Side-chain substitutions in a minibinder against a bacterial response regulator

The target was a bacterial DNA-binding response regulator, or possibly one domain of it. Its binding site combined a largely hydrophobic helical surface with a neighbouring strand and loops.

Target sequence: MRRIVVDMQNALFTDAIAAALRNFDSDFEVFESELPQKTAELCGDVRADVLIAEVTSCTPWTFEDRMKTRSELKKICRRCKIVLTVDENNEKNAADRVRRAKKDGLIDGFLYGSVSSAYLAAFIDTL

Starting 65-residue minibinder: DYEKRLETMRRLLAAAPPHLQDELAALIDEFEASSDPDGLRAIFARFVEVAAGFDNDDYNGEDNQ

The two are predicted to dock like this:
């Protein structure tokens, strides 16, 4: 059983991600975070294996907000892998920061907004 | 798990650009020939890495148009 927390600014993306994961494998248990400020707490409560979190230019979904969440996760849910999503075409500065964070080992992966649902599910399955 | 990975690989192959189709198809063949659980996971991970080249690379966005 793999536990995935999804924290997206856009609720339609949350539904699409949850559907993609559940259709791929019933072993995925998907939890939706509605308050970014409580996402680390939710990850701890459900003992999340992966956090999928959107990065935008809007508080509280900014790169800085997600790095705060990362710091909290290291304290209360250290096993949780962090995957950031970002719109590579409309959030270029955020995308650059996300790519650098992956390169520097601050996060475990990233997904562009343009990826297919099949690729997304496969990528998460490899983690 | 095996069947879901195989189904997904076939779906991604069907969407792949022609220049990657031979490589992805060969990975599917390798996956079907393997009986080792660690080997199956490794082949699947390699497949996803190749698929990133058209689904999740820096040039898959509108700039690649």
């Amino acid at each position: 059983m793999r536990r995935i927390v999804v924290d997206m600014q856009n609720a339609l993306f949350t539904d699409a991600i949850a559907a993609a994961l559940r259709n791929f494998d019933s072993d995925f248990e998907v939890f939706e975070s509605e308050l970014p400020q409580k996402t680390a707490e939710l990850c701890g409560d459900v003992r999340a294996d992966v956090l999928i979190a959107e990065v935008t230019s809007c508080t509280p979904w900014t790169f800085e907000d997600r790095m705060k969440t990362r710091s909290e996760l290291k304290k209360i849910c250290r096993r949780c892998k962090i995957v950031l999503t970002v719109d590579e075409n409309n959030e270029k500065n955020a995308a650059d920061r996300v790519r650098r964070a992956k390169k520097d080992g601050l996060i475990d992966g990233f997904l562009y907004g343009s990826v297919s649902s099949a690729y997304l599910a496969a990528f998460i399955d490899t983690l | 798990d095996y069947e879901k990975r195989l189904e997904t690989m076939r779906r991604l192959l069907a969407a792949a650009p022609p220049h990657l189709q031979d490589e992805l198809a060969a990975l599917i063949d390798e996956f079907e020939a393997s009986s080792d659980p660690d080997g199956l996971r490794a082949i699947f991970a390699r497949f996803v890495e190749v698929a990133a080249g058209f689904d999740n690379d820096d040039y898959n966005g509108e700039d690649n148009q």

Nothing was measured in the laboratory: structures and outcomes alike were computed.

At the start, the binder's first and third helices lay against target Phe24 and the target helix running through Ala118, Tyr119 and Thr126. The loop after the binder's third helix reached the target strand around Phe110 and Tyr112. Each design made one substitution in the best design so far and was compared with it.

The first design carried p.Asp1Asn at the binder's amino terminus, where aspartate had only grazed target Asp25. Predicted affinity rose sharply, and the substitution was kept. Asn1 hydrogen-bonded to Asp25, and binder Asp58 settled against target Tyr112. A neutral amide probably relieved repulsion between the two carboxylates.

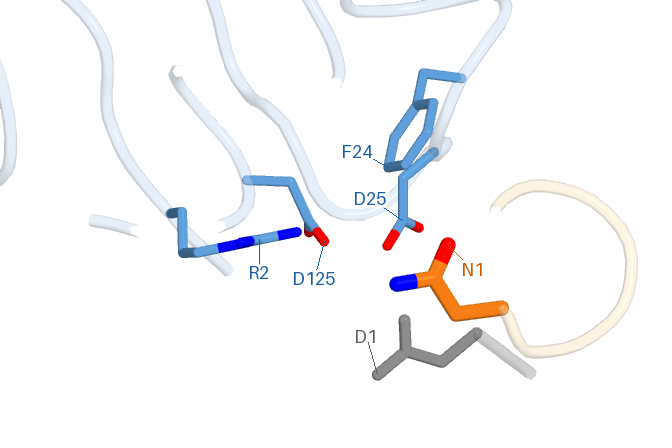
Close-up of p.Asp1Asn, with the old side chain gray, the new one orange, and target Arg2, Phe24, Asp25 and Asp125 blue. The close-ups each come from a single predicted structure, whose polar contacts are dashed; the description keeps to bonds found in a majority of the models.

In the third helix, p.Phe44Tyr altered a ring that rested on target Phe24, Ala122, Asp125 and Thr126. This design ranked far lower and was set aside. Tyrosine hydrogen-bonded to Asp125 but lost Phe24, and binder Asn1, Thr8 and Ala45 also lost contacts. Accommodating the hydroxyl may have drawn the ring out of its hydrophobic seat.

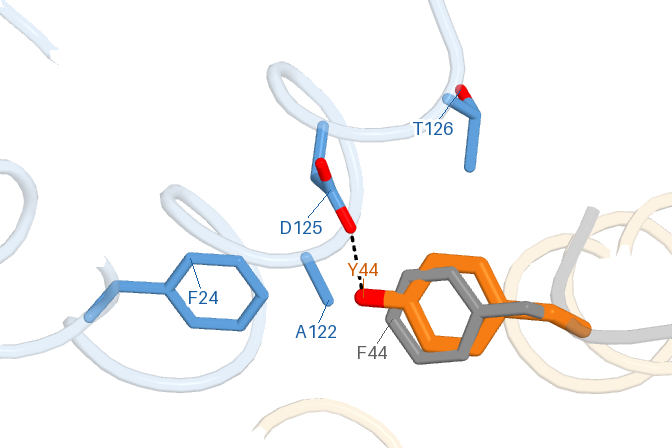
Close-up of p.Phe44Tyr with target Phe24, Ala122, Asp125 and Thr126.

In the first helix, p.Arg5Asn replaced an arginine that formed a salt bridge with target Asp125. It was predicted to be severely damaging and was dropped. The binder could no longer be placed reliably on the target. Asparagine, short and neutral, presumably could not replace the charge pairing.

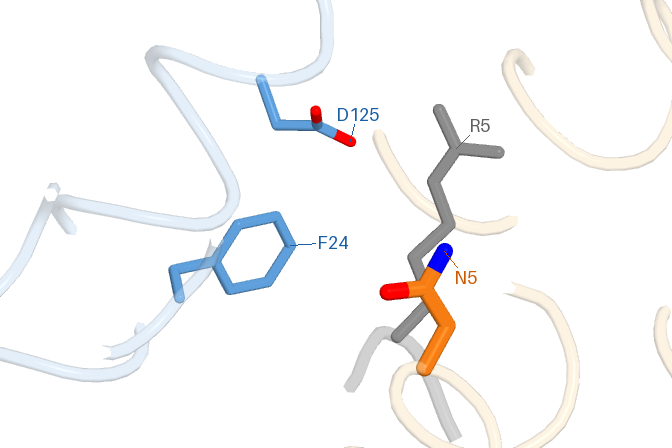
The p.Arg5Asn variant laid onto the earlier pose, with target Phe24 and Asp125.

The loop substitution p.Asp58Ile removed an aspartate that paired with target Arg99 and both touched and hydrogen-bonded to target Tyr112. Predicted affinity fell steeply, so isoleucine was not kept. Ile58 found no lasting partner, and binder Asp55 lost its hold on target Ser116 and Tyr119. A bulky, beta-branched residue may have distorted the loop.

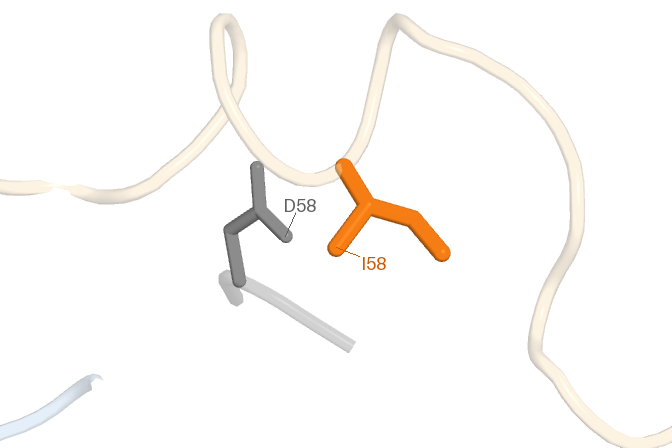
Close-up of p.Asp58Ile, with the old binder laid onto the new pose.

Next, p.Lys4Gln changed a first-helix lysine that lay on target Phe24 and hydrogen-bonded to the backbone of target Asn23. The design was expected to be a weaker binder and was discarded. Glutamine still touched Phe24 but made no backbone hydrogen bond, a plausible cause of the decline. Binder Asp58 also stopped packing against target Tyr112.

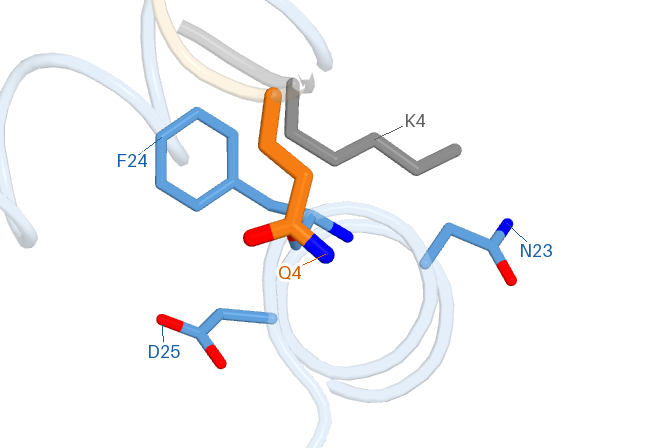
Close-up of p.Lys4Gln with target Asn23, Phe24 and Asp25.

Further along that helix, p.Leu12Trp replaced a leucine nestled against target Ala118 and Tyr119. Predicted affinity decreased greatly, and leucine stayed. Tryptophan additionally reached target Ala122, but the binder shifted. Although its Asn64 gained contact with target Phe110, its Thr8, Ala51 and Asn56 lost contacts, and its Arg5 approached the like-charged target Arg2. The large ring probably fitted only by displacing the binder.

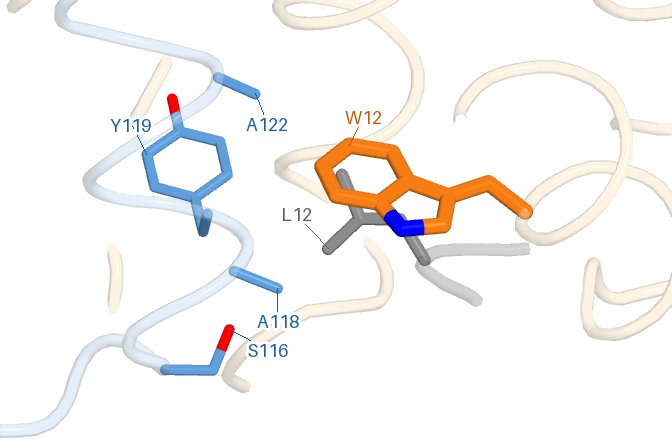
Close-up of p.Leu12Trp with target Ser116, Ala118, Tyr119 and Ala122.

In the third helix, p.Val48Ala changed a valine seated among target Tyr119, Ala122, Phe123 and Thr126. The design ranked far lower and was not retained. No dependable bound arrangement emerged. Alanine likely left a gap in the hydrophobic centre of the interface.

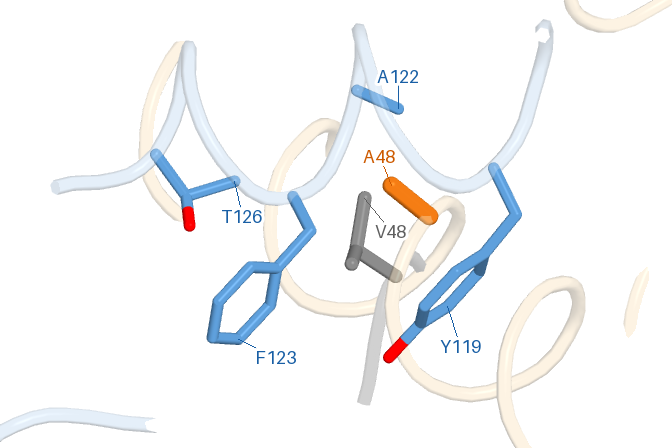
The p.Val48Ala variant laid onto the earlier pose, with target Tyr119, Ala122, Phe123 and Thr126.

One helical turn later, p.Ala51Val replaced an alanine touching target Tyr119. This was predicted to be highly damaging, so alanine remained. Valine still met Tyr119, but the binder moved and its Asp55 lost contact with target Ser116 and Tyr119. The helices seemed to approach too closely here for a branched side chain.

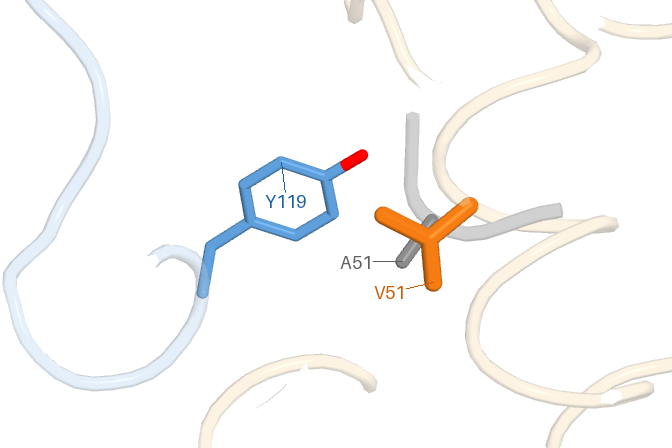
Close-up of p.Ala51Val with target Tyr119.

In the loop, p.Asn56Phe replaced an asparagine that hydrogen-bonded to the target backbone at Phe110 and Tyr112 and leaned on target Val115 and Tyr119. Predicted affinity fell, and the design was dropped. Phe56 made no consistent contact, and binder Asp55 came away from target Ser116 and Tyr119, although binder Tyr59 now met target Glu88 and Tyr112. The likely problem was that a phenyl ring cannot pair with a strand's backbone as an amide can.

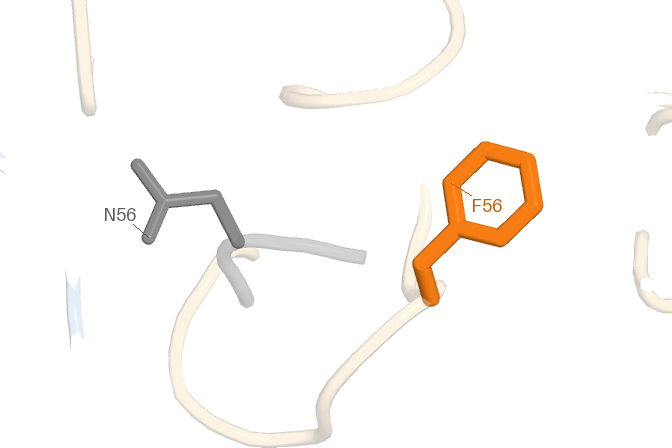
Close-up of p.Asn56Phe, with the old binder laid onto the new pose.

With p.Asn56Ile, the same strand-binding asparagine became aliphatic. This design ranked far below the best design so far and was set aside. Isoleucine touched target Tyr112 without the backbone hydrogen bonds. Binder Asp55 gained contact with target Val115 but lost its bonds to target Ser116, and binder Asn1 lost its bond to target Asp25. Again, hydrophobic contact appeared a poor replacement for the amide.

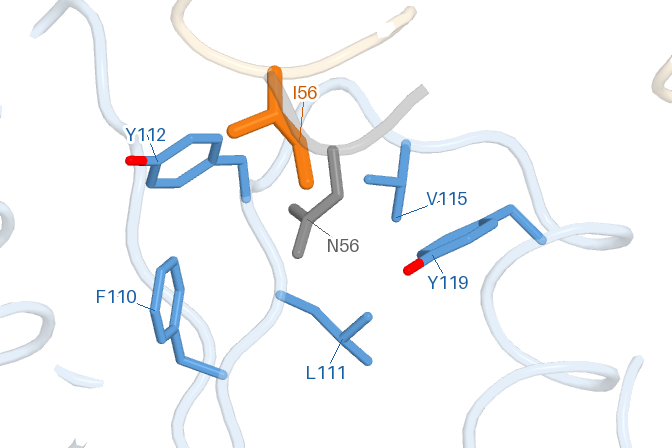
Close-up of p.Asn56Ile with target Phe110, Leu111, Tyr112, Val115 and Tyr119.

Back in the third helix, p.Val48Leu lengthened the side chain facing target Tyr119, Ala122, Phe123 and Thr126. The design was expected to be a much weaker binder, and valine stayed. Its position on the target was uncertain, so no contacts could be interpreted. Together with the alanine result, this suggested a hollow closely matched to valine's size and shape.

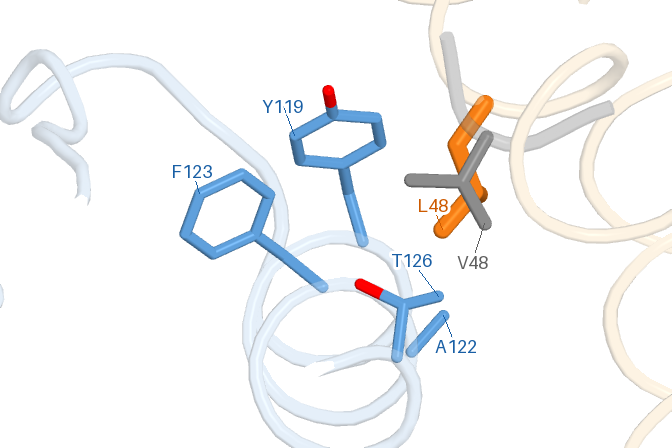
Close-up of p.Val48Leu with target Tyr119, Ala122, Phe123 and Thr126.

The substitution p.Asp58Gly revisited the loop aspartate that engaged target Arg99 and Tyr112. Predicted affinity increased, making this the best design so far. Glycine only brushed target Glu88 and Tyr112, so direct contacts did not explain the gain. The salt bridge was apparently dispensable, and glycine may have allowed a loop shape that aspartate, and especially isoleucine, resisted.

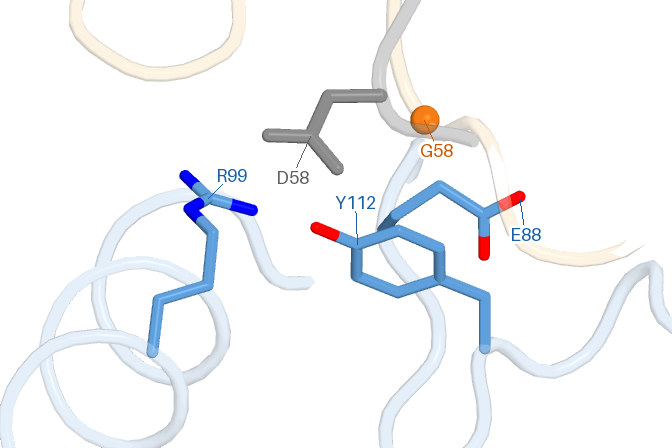
Close-up of p.Asp58Gly with target Glu88, Arg99 and Tyr112.

Beside it, p.Asp57Pro replaced a loop aspartate in marginal contact with target Tyr112. It was predicted to be advantageous and was carried forward with Asn1 and Gly58. Proline rested against Tyr112, binder Asp55 reached target Val115, and binder Tyr59 gained target Lys102 and Gly109. Proline's ring suits an aromatic face, and its restricted backbone may have steadied the neighbouring residues.

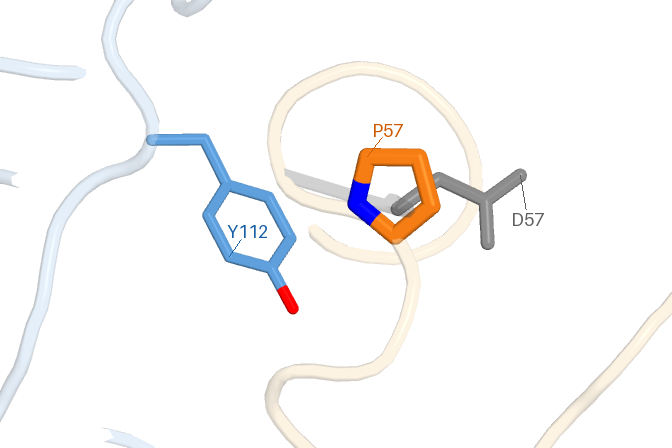
Close-up of p.Asp57Pro with target Tyr112.

In the first helix, p.Lys4Ser shortened the residue contacting target Phe24 and the Asn23 backbone. It was predicted to be tolerated, with essentially no change in rank, and lysine was retained. Serine touched Phe24 and hydrogen-bonded to its backbone, while binder Pro57 lost contact with target Tyr112. Keeping a bond to this stretch of backbone might explain why serine fared better than glutamine.

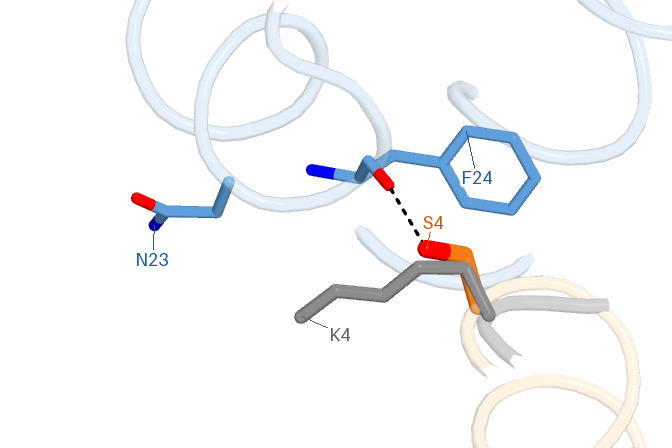
Close-up of p.Lys4Ser with target Asn23 and Phe24.

In the loop, p.Tyr59Asn replaced a ring spread across target Lys102, Gly109, Phe110 and Phe123. Predicted affinity fell sharply, and tyrosine stayed. Asparagine touched Phe110 and hydrogen-bonded to its backbone but lost the other partners. The new bond probably could not offset the loss of broad aromatic packing.

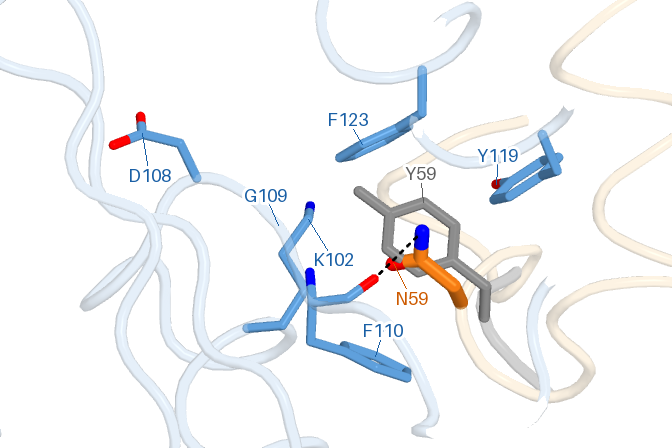
Close-up of p.Tyr59Asn with target Lys102, Asp108, Gly109, Phe110, Tyr119 and Phe123.

The substitution p.Leu12Val changed the first-helix leucine lying against target Ala118 and Tyr119. The design ranked far lower and was discarded. Valine reached only Ala118, and binder Ala52 and Asp55 also lost packing contacts. Valine seemed too short where tryptophan had been too bulky, and it is also less suited to a helix than leucine.

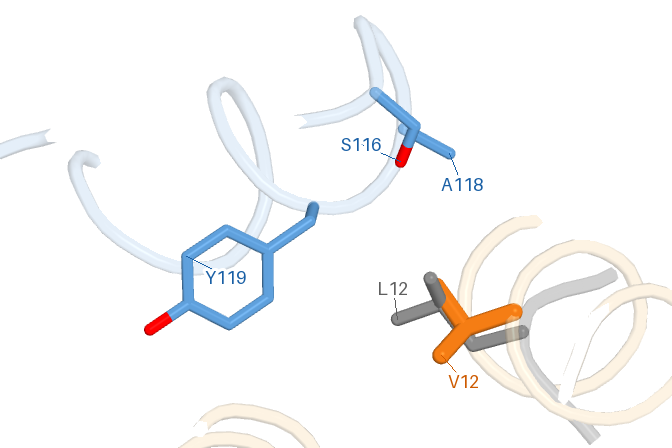
Close-up of p.Leu12Val with target Ser116, Ala118 and Tyr119.

The best design overall combined p.Asp1Asn, p.Asp57Pro and p.Asp58Gly. It ranked far higher than the start, and its interface was predicted with confidence, although the Asn1 hydrogen bond was no longer among its contacts.

Final sequence: NYEKRLETMRRLLAAAPPHLQDELAALIDEFEASSDPDGLRAIFARFVEVAAGFDNPGYNGEDNQ

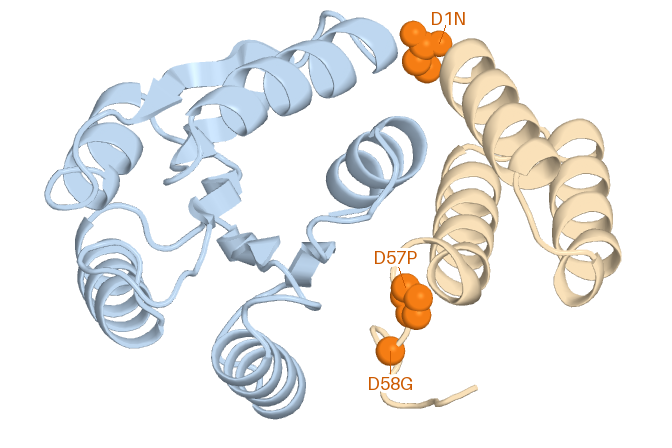
The final complex, with the target pale blue, the binder pale orange, and side chains differing from the start as orange spheres.

Overall, the predictions favored a closely fitted hydrophobic centre, with binder Leu12, Phe44, Val48 and a small Ala51 covering the target surface around Phe24, Tyr119 and Ala122. At its edges they favored a positive Arg5 opposite target Asp125, a backbone hydrogen bond from lysine or serine at binder position 4, and a neutral amide over an acid at position 1. Toward the strand, they favored binder Asp55 bonded to target Ser116, the Asn56 amide paired with the target backbone, Pro57 against target Tyr112, a flexible Gly58 and an aromatic Tyr59. They argued against resizing the central side chains, adding a hydroxyl to Phe44, shortening Arg5 or Tyr59 to asparagine, and placing bulky hydrophobic residues at binder positions 56 or 58.